# Side-chain preferences of a minibinder against a bacterial acetyltransferase

A loop phenylalanine stands out in the binding site of the target, an acetyltransferase from Gammaproteobacteria. The starting design, an 81-residue minibinder, surrounds this ring with side chains from its N-terminal loop and two helices.

Target sequence: MRTTSITVTDRPDPGLVEQIAEGLNAYNDEIIGHGDRLPLAVLARDAETGELLGGISGRSSLGLLFVELVYVAKPCRSAGLGSQLLAAAEAEGRRRGCKAAVLYTISFQAPGFYERHGWTRFGEIPCLPPGTSRIFMSKTL

Starting binder sequence: GKYNFNPAFLGDMTLPELRESAGELIYAMRATKEYIENGGLSEEELKENKEAYAMLKEFLKDVLEAIEERKKEEAAAKGEV

Predicted complex (target, then binder):
């Protein structure tokens, strides 16, 4: 006999979080015959020191590239590194055969910048702080 | 801070994009200030919204700096003689 307990925590055990991911991956592997979740990192480093100057982390899954984190060190922000990192992530998504890419930004972080680079808004969710929203954007690859 | 504002693309934004960002920030600061002033907030909520206001203001400073830098770059590109 099975009794279910449902709990919620803001301090999850990392081992349990990994078990959730493994359970989903195992189910997907049975259905499609292979894993289709692939991490991605784009890294810009100082050629002499190896210092990380910027990067993008994300993943692809079932033909969709997720651009999740973007970092550019303050001294490098005026050099166009952010645009270069984004273009490189998009190129890798194309190489993997992704049909599209997705990200979200904040309403005051210039969604027009992404639009100028071929991204399209498809959703907006008002959130905190008051007067701001998350803008969800996609790009056909 | 609780808010992960991302300045990564400020250097890649055009002057119109930066001005739009500044306008959106000013709007958000106004909305947050009005929320604080309307009353009825717990002590914790008040603290959180004051912190949010301060962080919006700091990001606005970054955007305004990027605007000034971009104006100098555009002036140099046009007025170089």
């Amino acid at each position: 006999m099975r009794t279910t307990s449902i709990t919620v925590t803001d301090r999850p055990d990392p081992g349990l979080v990994e078990q959730i991911a493994e359970g989903l991956n195992a189910y997907n592997d049975e259905i499609i015959g292979h894993g289709d979740r692939l991490p991605l990192a784009v890294l810009a480093r100082d050629a002499e020191t190896g210092e990380l100057l910027g990067g993008i982390s994300g993943r692809s899954s079932l033909g969709l590239l997720f651009v999740e984190l973007v970092y550019v060190a303050k001294p490098c922000r005026s050099a166009g590194l952010g645009s270069q990192l984004l273009a490189a992530a998009e190129a890798e998504g194309r190489r993997r055969g992704c049909k599209a890419a997705v990200l979200y930004t904040i309403s005051f972080q210039a969604p027009g910048f992404y639009e100028r680079h071929g991204w399209t808004r498809f959703g907006e969710i008002p959130c905190l702080p008051p007067g701001t929203s998350r803008i969800f954007m996609s790009k056909t690859l | 801070g609780k808010y992960n504002f991302n300045p990564a693309f400020l250097g890649d934004m055009t002057l119109p994009e930066l001005r739009e960002s500044a306008g959106e920030l000013i709007y958000a600061m106004r909305a947050t200030k009005e929320y604080i002033e309307n009353g009825g907030l717990s002590e914790e909520e008040l603290k959180e919204n004051k912190e949010a206001y301060a962080m919006l203001k700091e990001f606005l400073k970054d955007v305004l700096e990027a605007i000034e830098e971009r104006k100098k770059e555009e002036a140099a590109a046009k007025g170089e003689v």

All structures and binding effects described here are computed predictions rather than measurements. The phenylalanine is target F108. Every replacement is in the binder, and each variant is compared with its parent sequence, the best design up to that point.

## The binder loop along target V70 and F113

F9L with Y27K scores above the starting design. In the binder loop, leucine keeps the phenylalanine's contacts with target V70, G82, F113 and Y114, a largely hydrophobic pocket. On helix 1, K27 gives up the tyrosine's contact with target G131, while binder E20 gains a salt bridge to target R121 and binder F5 reaches target P129. Neither replacement can be credited alone, and both are carried forward.

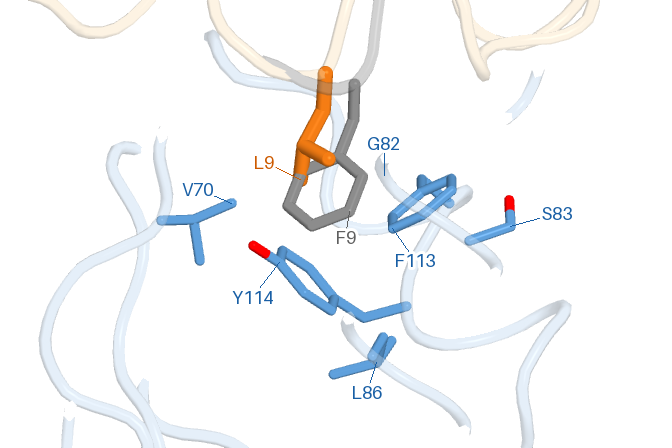
Binder F9L, with the old side chain in gray, the new one in orange, and target residues including V70, F113 and Y114 in blue. The close-ups each come from a single predicted structure, whose polar contacts are dashed; the description keeps to bonds found in a majority of the models.

Y3F with L9F gives a poorer predicted binder. Binder loop position 3 has no stable target contact with either ring, and F9 meets the same pocket residues as leucine. The recently gained contacts with target P129 and R121 disappear, which may account for the decline.

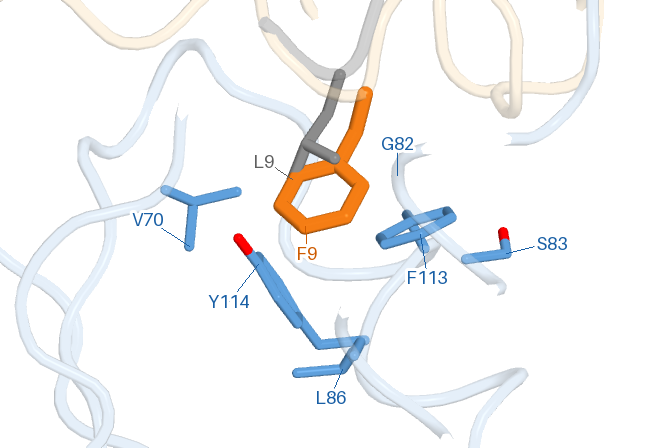
Binder L9F among target V70, G82, F113 and Y114.

The pair A8S and F59Y is predicted to be helpful. Binder S8 loses alanine's contact with target V70 but stays against Y71 and V72, adding a hydrogen bond to the V72 backbone. On helix 2, Y59 preserves the contacts with target F108 and Q109. The new bond is a plausible, though not isolated, source of the gain, and both replacements enter the parent sequence.

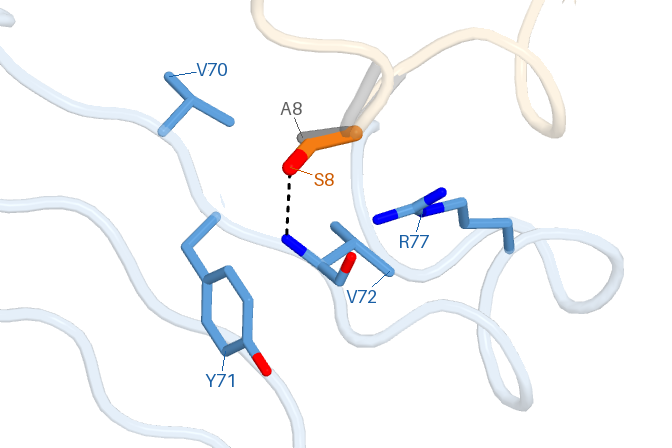
Binder A8S beside target V70, Y71, V72 and R77.

A variant carrying N6S and Y59M is inferior by the score. Binder S6 retains its main-chain hydrogen bond to target Q109 but loses asparagine's bond to the target V70 backbone, probably because serine is shorter. Binder M59 touches target F108 but not Q109, so either replacement could be responsible.

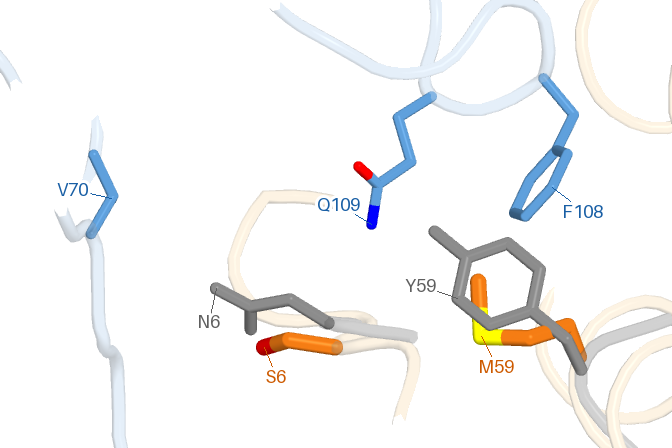
Binder N6S and Y59M with target V70, F108 and Q109.

Combining P7E and L9W is expected to hurt greatly. Glutamate loses proline's contact with target R77 and only grazes Q109. Binder W9 remains in the pocket and even forms a hydrogen bond to target Y114. The bulk of the indole, or the loss of proline's restraint on the loop, may outweigh that bond.

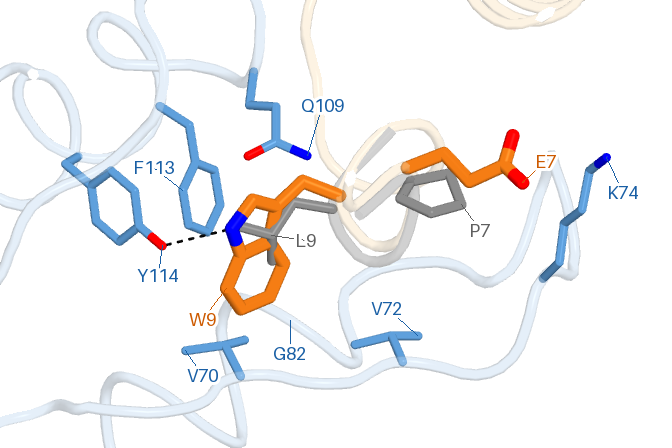
Binder L9W and P7E with target V70, V72, Q109, F113 and Y114.

## Around target R77, Q109 and R116

P7D with S21Y scores far below the parent sequence. Binder D7 also loses target R77. On helix 1, Y21 rests against target F108 and Q109 but lacks serine's hydrogen bond to the F108 backbone, a role that may require a small side chain.

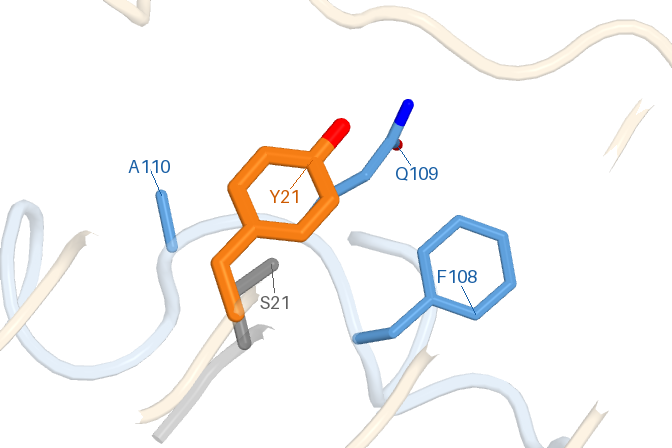
Binder S21Y next to target F108, Q109 and A110.

Together, P7Y, L25M and Y59N are predicted to be harmful. Binder Y7 only brushes target R77 and Q109, while M25 on helix 1 stays against target F108. The short, polar N59 makes no lasting contact, and binder T32 and L56 lose their packing with target P130 and P129, respectively. The cost may be spread over several sites.

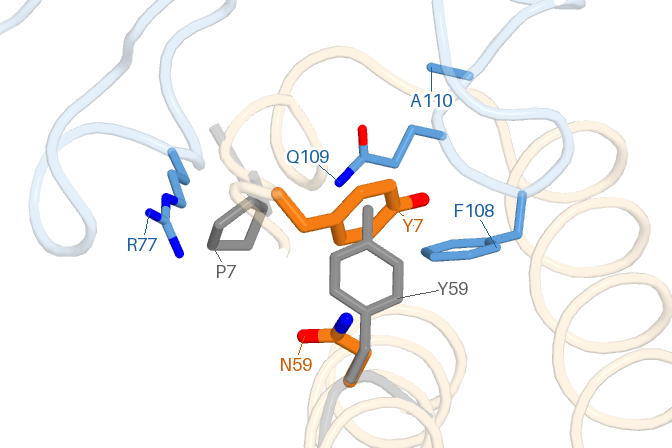
Binder P7Y and Y59N with target R77, F108 and Q109.

T14I with E17D yields a poorer predicted binder. In the loop, I14 still touches target R116, and on helix 1, D17 keeps both the salt bridge to that arginine and the contact with target G112. The contacts do not explain this result.

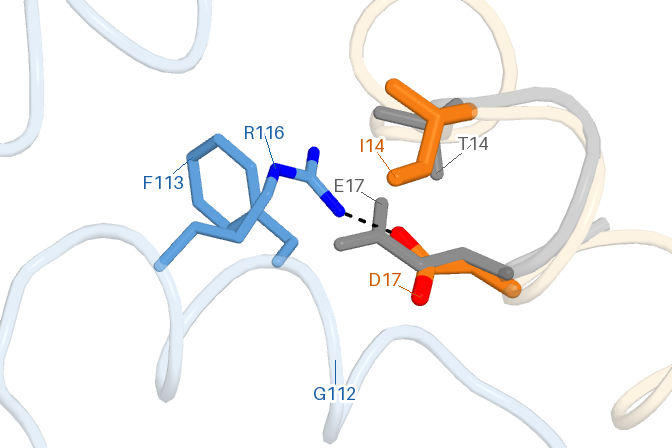
Binder E17D and T14I near target G112, F113 and R116.

The combination of S8A, L9F and M55A is predicted to be harmless, scoring about level with the parent sequence, which is retained. Alanine at binder position 8 cannot keep serine's hydrogen bond to the target V72 backbone, but binder N6 switches its bond from target V70 to V72, perhaps compensating. Binder F9 occupies the pocket without reaching target A110, and position 55 on helix 2 has no stable contact before or after. Phenylalanine at position 9 thus appears tolerable in some settings.

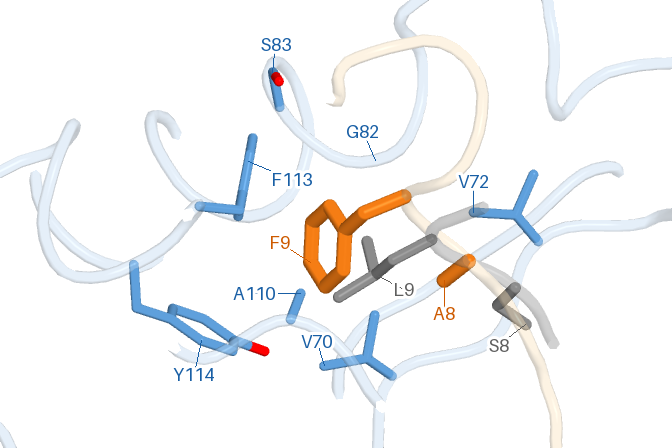
Binder L9F and S8A with target V70, V72, A110, F113 and Y114.

A variant with F5D, D12L and T14W is far inferior by the score. It cannot be placed reliably on the target, so only the former contacts offer clues. In the parent sequence, binder F5 lies against target I106, F108 and P129, and binder T14 against target R116. Binder D12 forms hydrogen bonds to the backbone of target G82 and S83 and to the S83 side chain. Putting a charge on a hydrophobic patch and a hydrocarbon in a polar site probably disrupts both, although W14 may contribute.

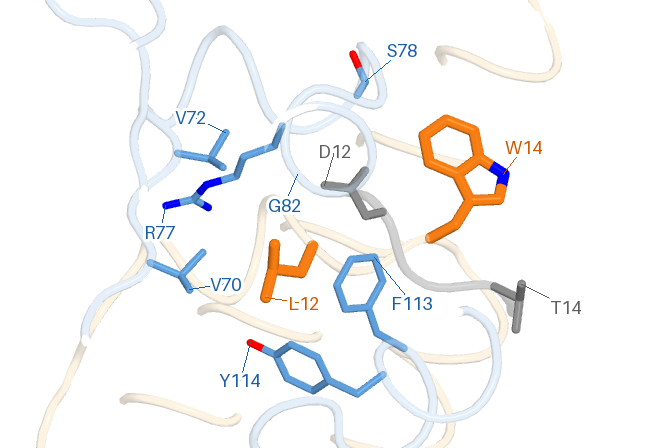
Binder D12L and T14W with target residues including R77, S78, G82 and F113.

## Target F108 and the loop from L128 to T132

A28L with T32V, both on helix 1, is predicted to be very harmful. Where alanine only skims the target loop, leucine presses against target F108, G131 and T132. However, binder V32 scarcely reaches target P130, which threonine contacts, and binder A31 loses that proline too. The larger residue at position 28 may prop the helix away from it.

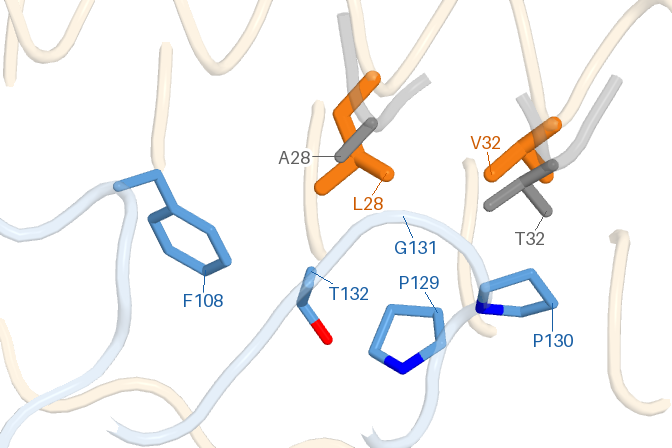
Binder A28L and T32V facing target F108, P130, G131 and T132.

F5I, M13Q and A28E together give a much poorer predicted binder. Binder I5 keeps target F108 but loses I106 and P129. Binder Q13 settles against target A110 and F113, and binder E28 against target P129, G131 and T132. Meanwhile, binder A31, T32 and L56 lose their packing on the target prolines, again suggesting that bulk at position 28 displaces useful contacts.

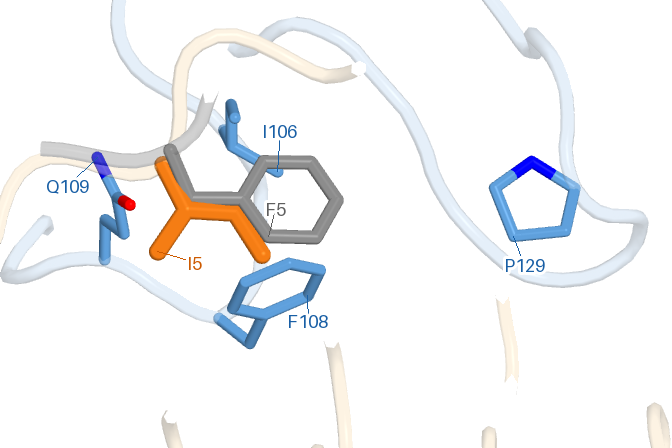
Binder F5I with target I106, F108, Q109 and P129.

The variant with L25K and Y59P scores far below the parent sequence. Binder K25 stays on target F108 and adds a hydrogen bond to its backbone, but brings a charge close to nonpolar surface. Binder P59 loses the tyrosine's contacts and may distort helix 2, since proline lacks a backbone amide hydrogen. Binder F5 also separates from target I106 and P129.

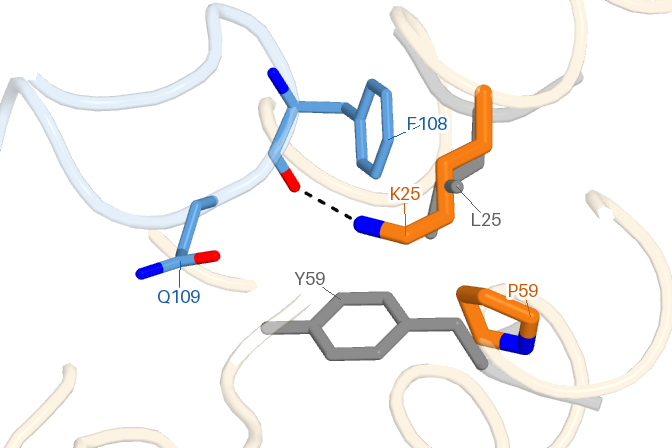
Binder L25K and Y59P beside target F108 and Q109.

Pairing F5M with M13I is expected to hurt. Binder M5 holds target F108 and P129 but not I106, and binder N6 loses its bond to target V70. Binder I13 meets target A110 and F113 more fully than methionine does. A flexible chain at position 5 may cover the hydrophobic patch less well than a flat ring.

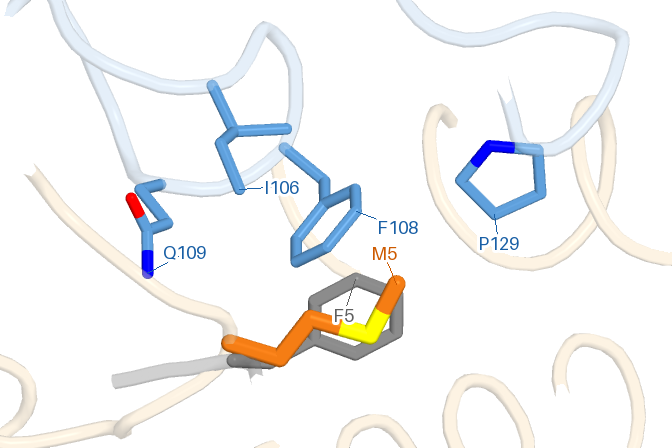
Binder F5M against target I106, F108, Q109 and P129.

By the score, G11W with Y59W is far inferior. In the loop, W11 leans on target R77, which glycine hardly touches, while binder W59 retains target F108 but loses Q109. Binder F5 leaves target I106 and P129, and binder N6 loses its bond to target Q109. One or both indoles may push the binder loop out of position.

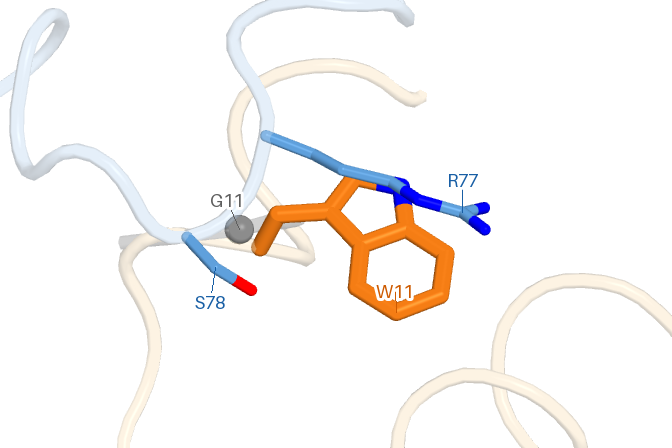
Binder G11W near target R77 and S78.

Y3W, R30K and M55A together score above the parent sequence, and all are kept. Like tyrosine, binder W3 lies on target L128 and P129, and its larger ring may cover them better. Binder positions 30 and 55, on the helices, have no persistent target contact in either form, while binder E24 gains contact with target S107. The contacts do not establish which replacement matters.

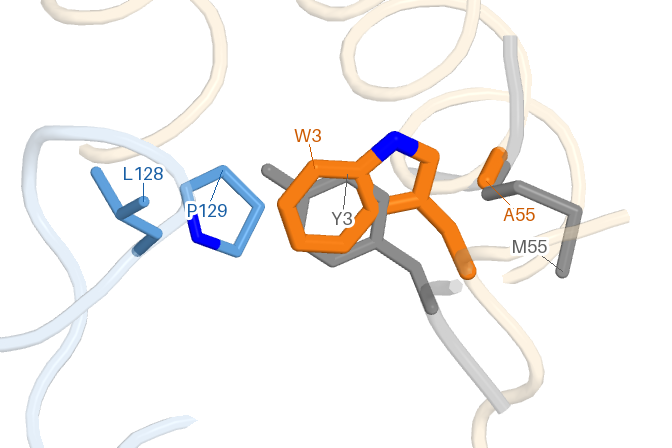
Binder Y3W and M55A with target L128 and P129.

## The interface as a whole

The best design carries Y3W, A8S, F9L, Y27K, R30K, M55A and F59Y. It scores far above the starting design, and its interface is predicted with confidence.

Final binder sequence: GKWNFNPSLLGDMTLPELRESAGELIKAMKATKEYIENGGLSEEELKENKEAYAALKEYLKDVLEAIEERKKEEAAAKGEV

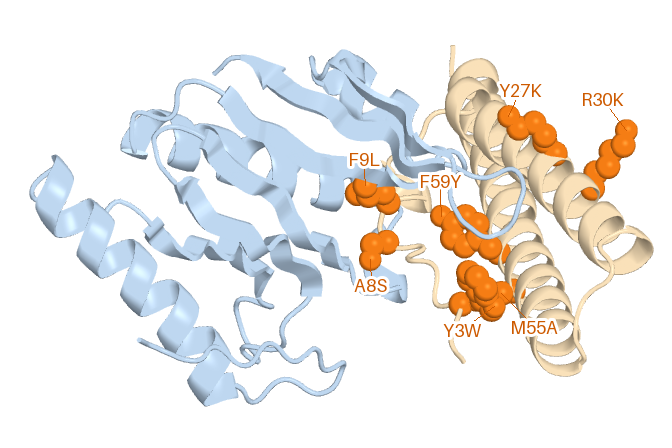
The final complex, with the target in pale blue, the binder in pale orange, and side chains that differ from the start as orange spheres.

The predictions favor a hydrophobic enclosure for target F108 and the neighboring I106, L128 and P129, built from binder W3, F5, L25, L56 and Y59. Along the binder loop, they favor proline at position 7 against target R77 and leucine at position 9 in the pocket by target F113, with phenylalanine sometimes tolerated. Small polar residues suit the target's accessible backbone, as binder N6, S8, D12, S21 and T32 illustrate. Binder glutamates 17 and 20 pair with target R116 and R121.

Because every variant combines replacements, preferences at single positions remain inferences. With that limit, the predictions argue against losing the ring at binder position 5 or 59, placing an acid at 7 or lysine at 25, and making position 12 nonpolar. They also disfavor tryptophan at 9 or 59 and added bulk at 11, 21 or 28, even where the larger side chain makes new contacts.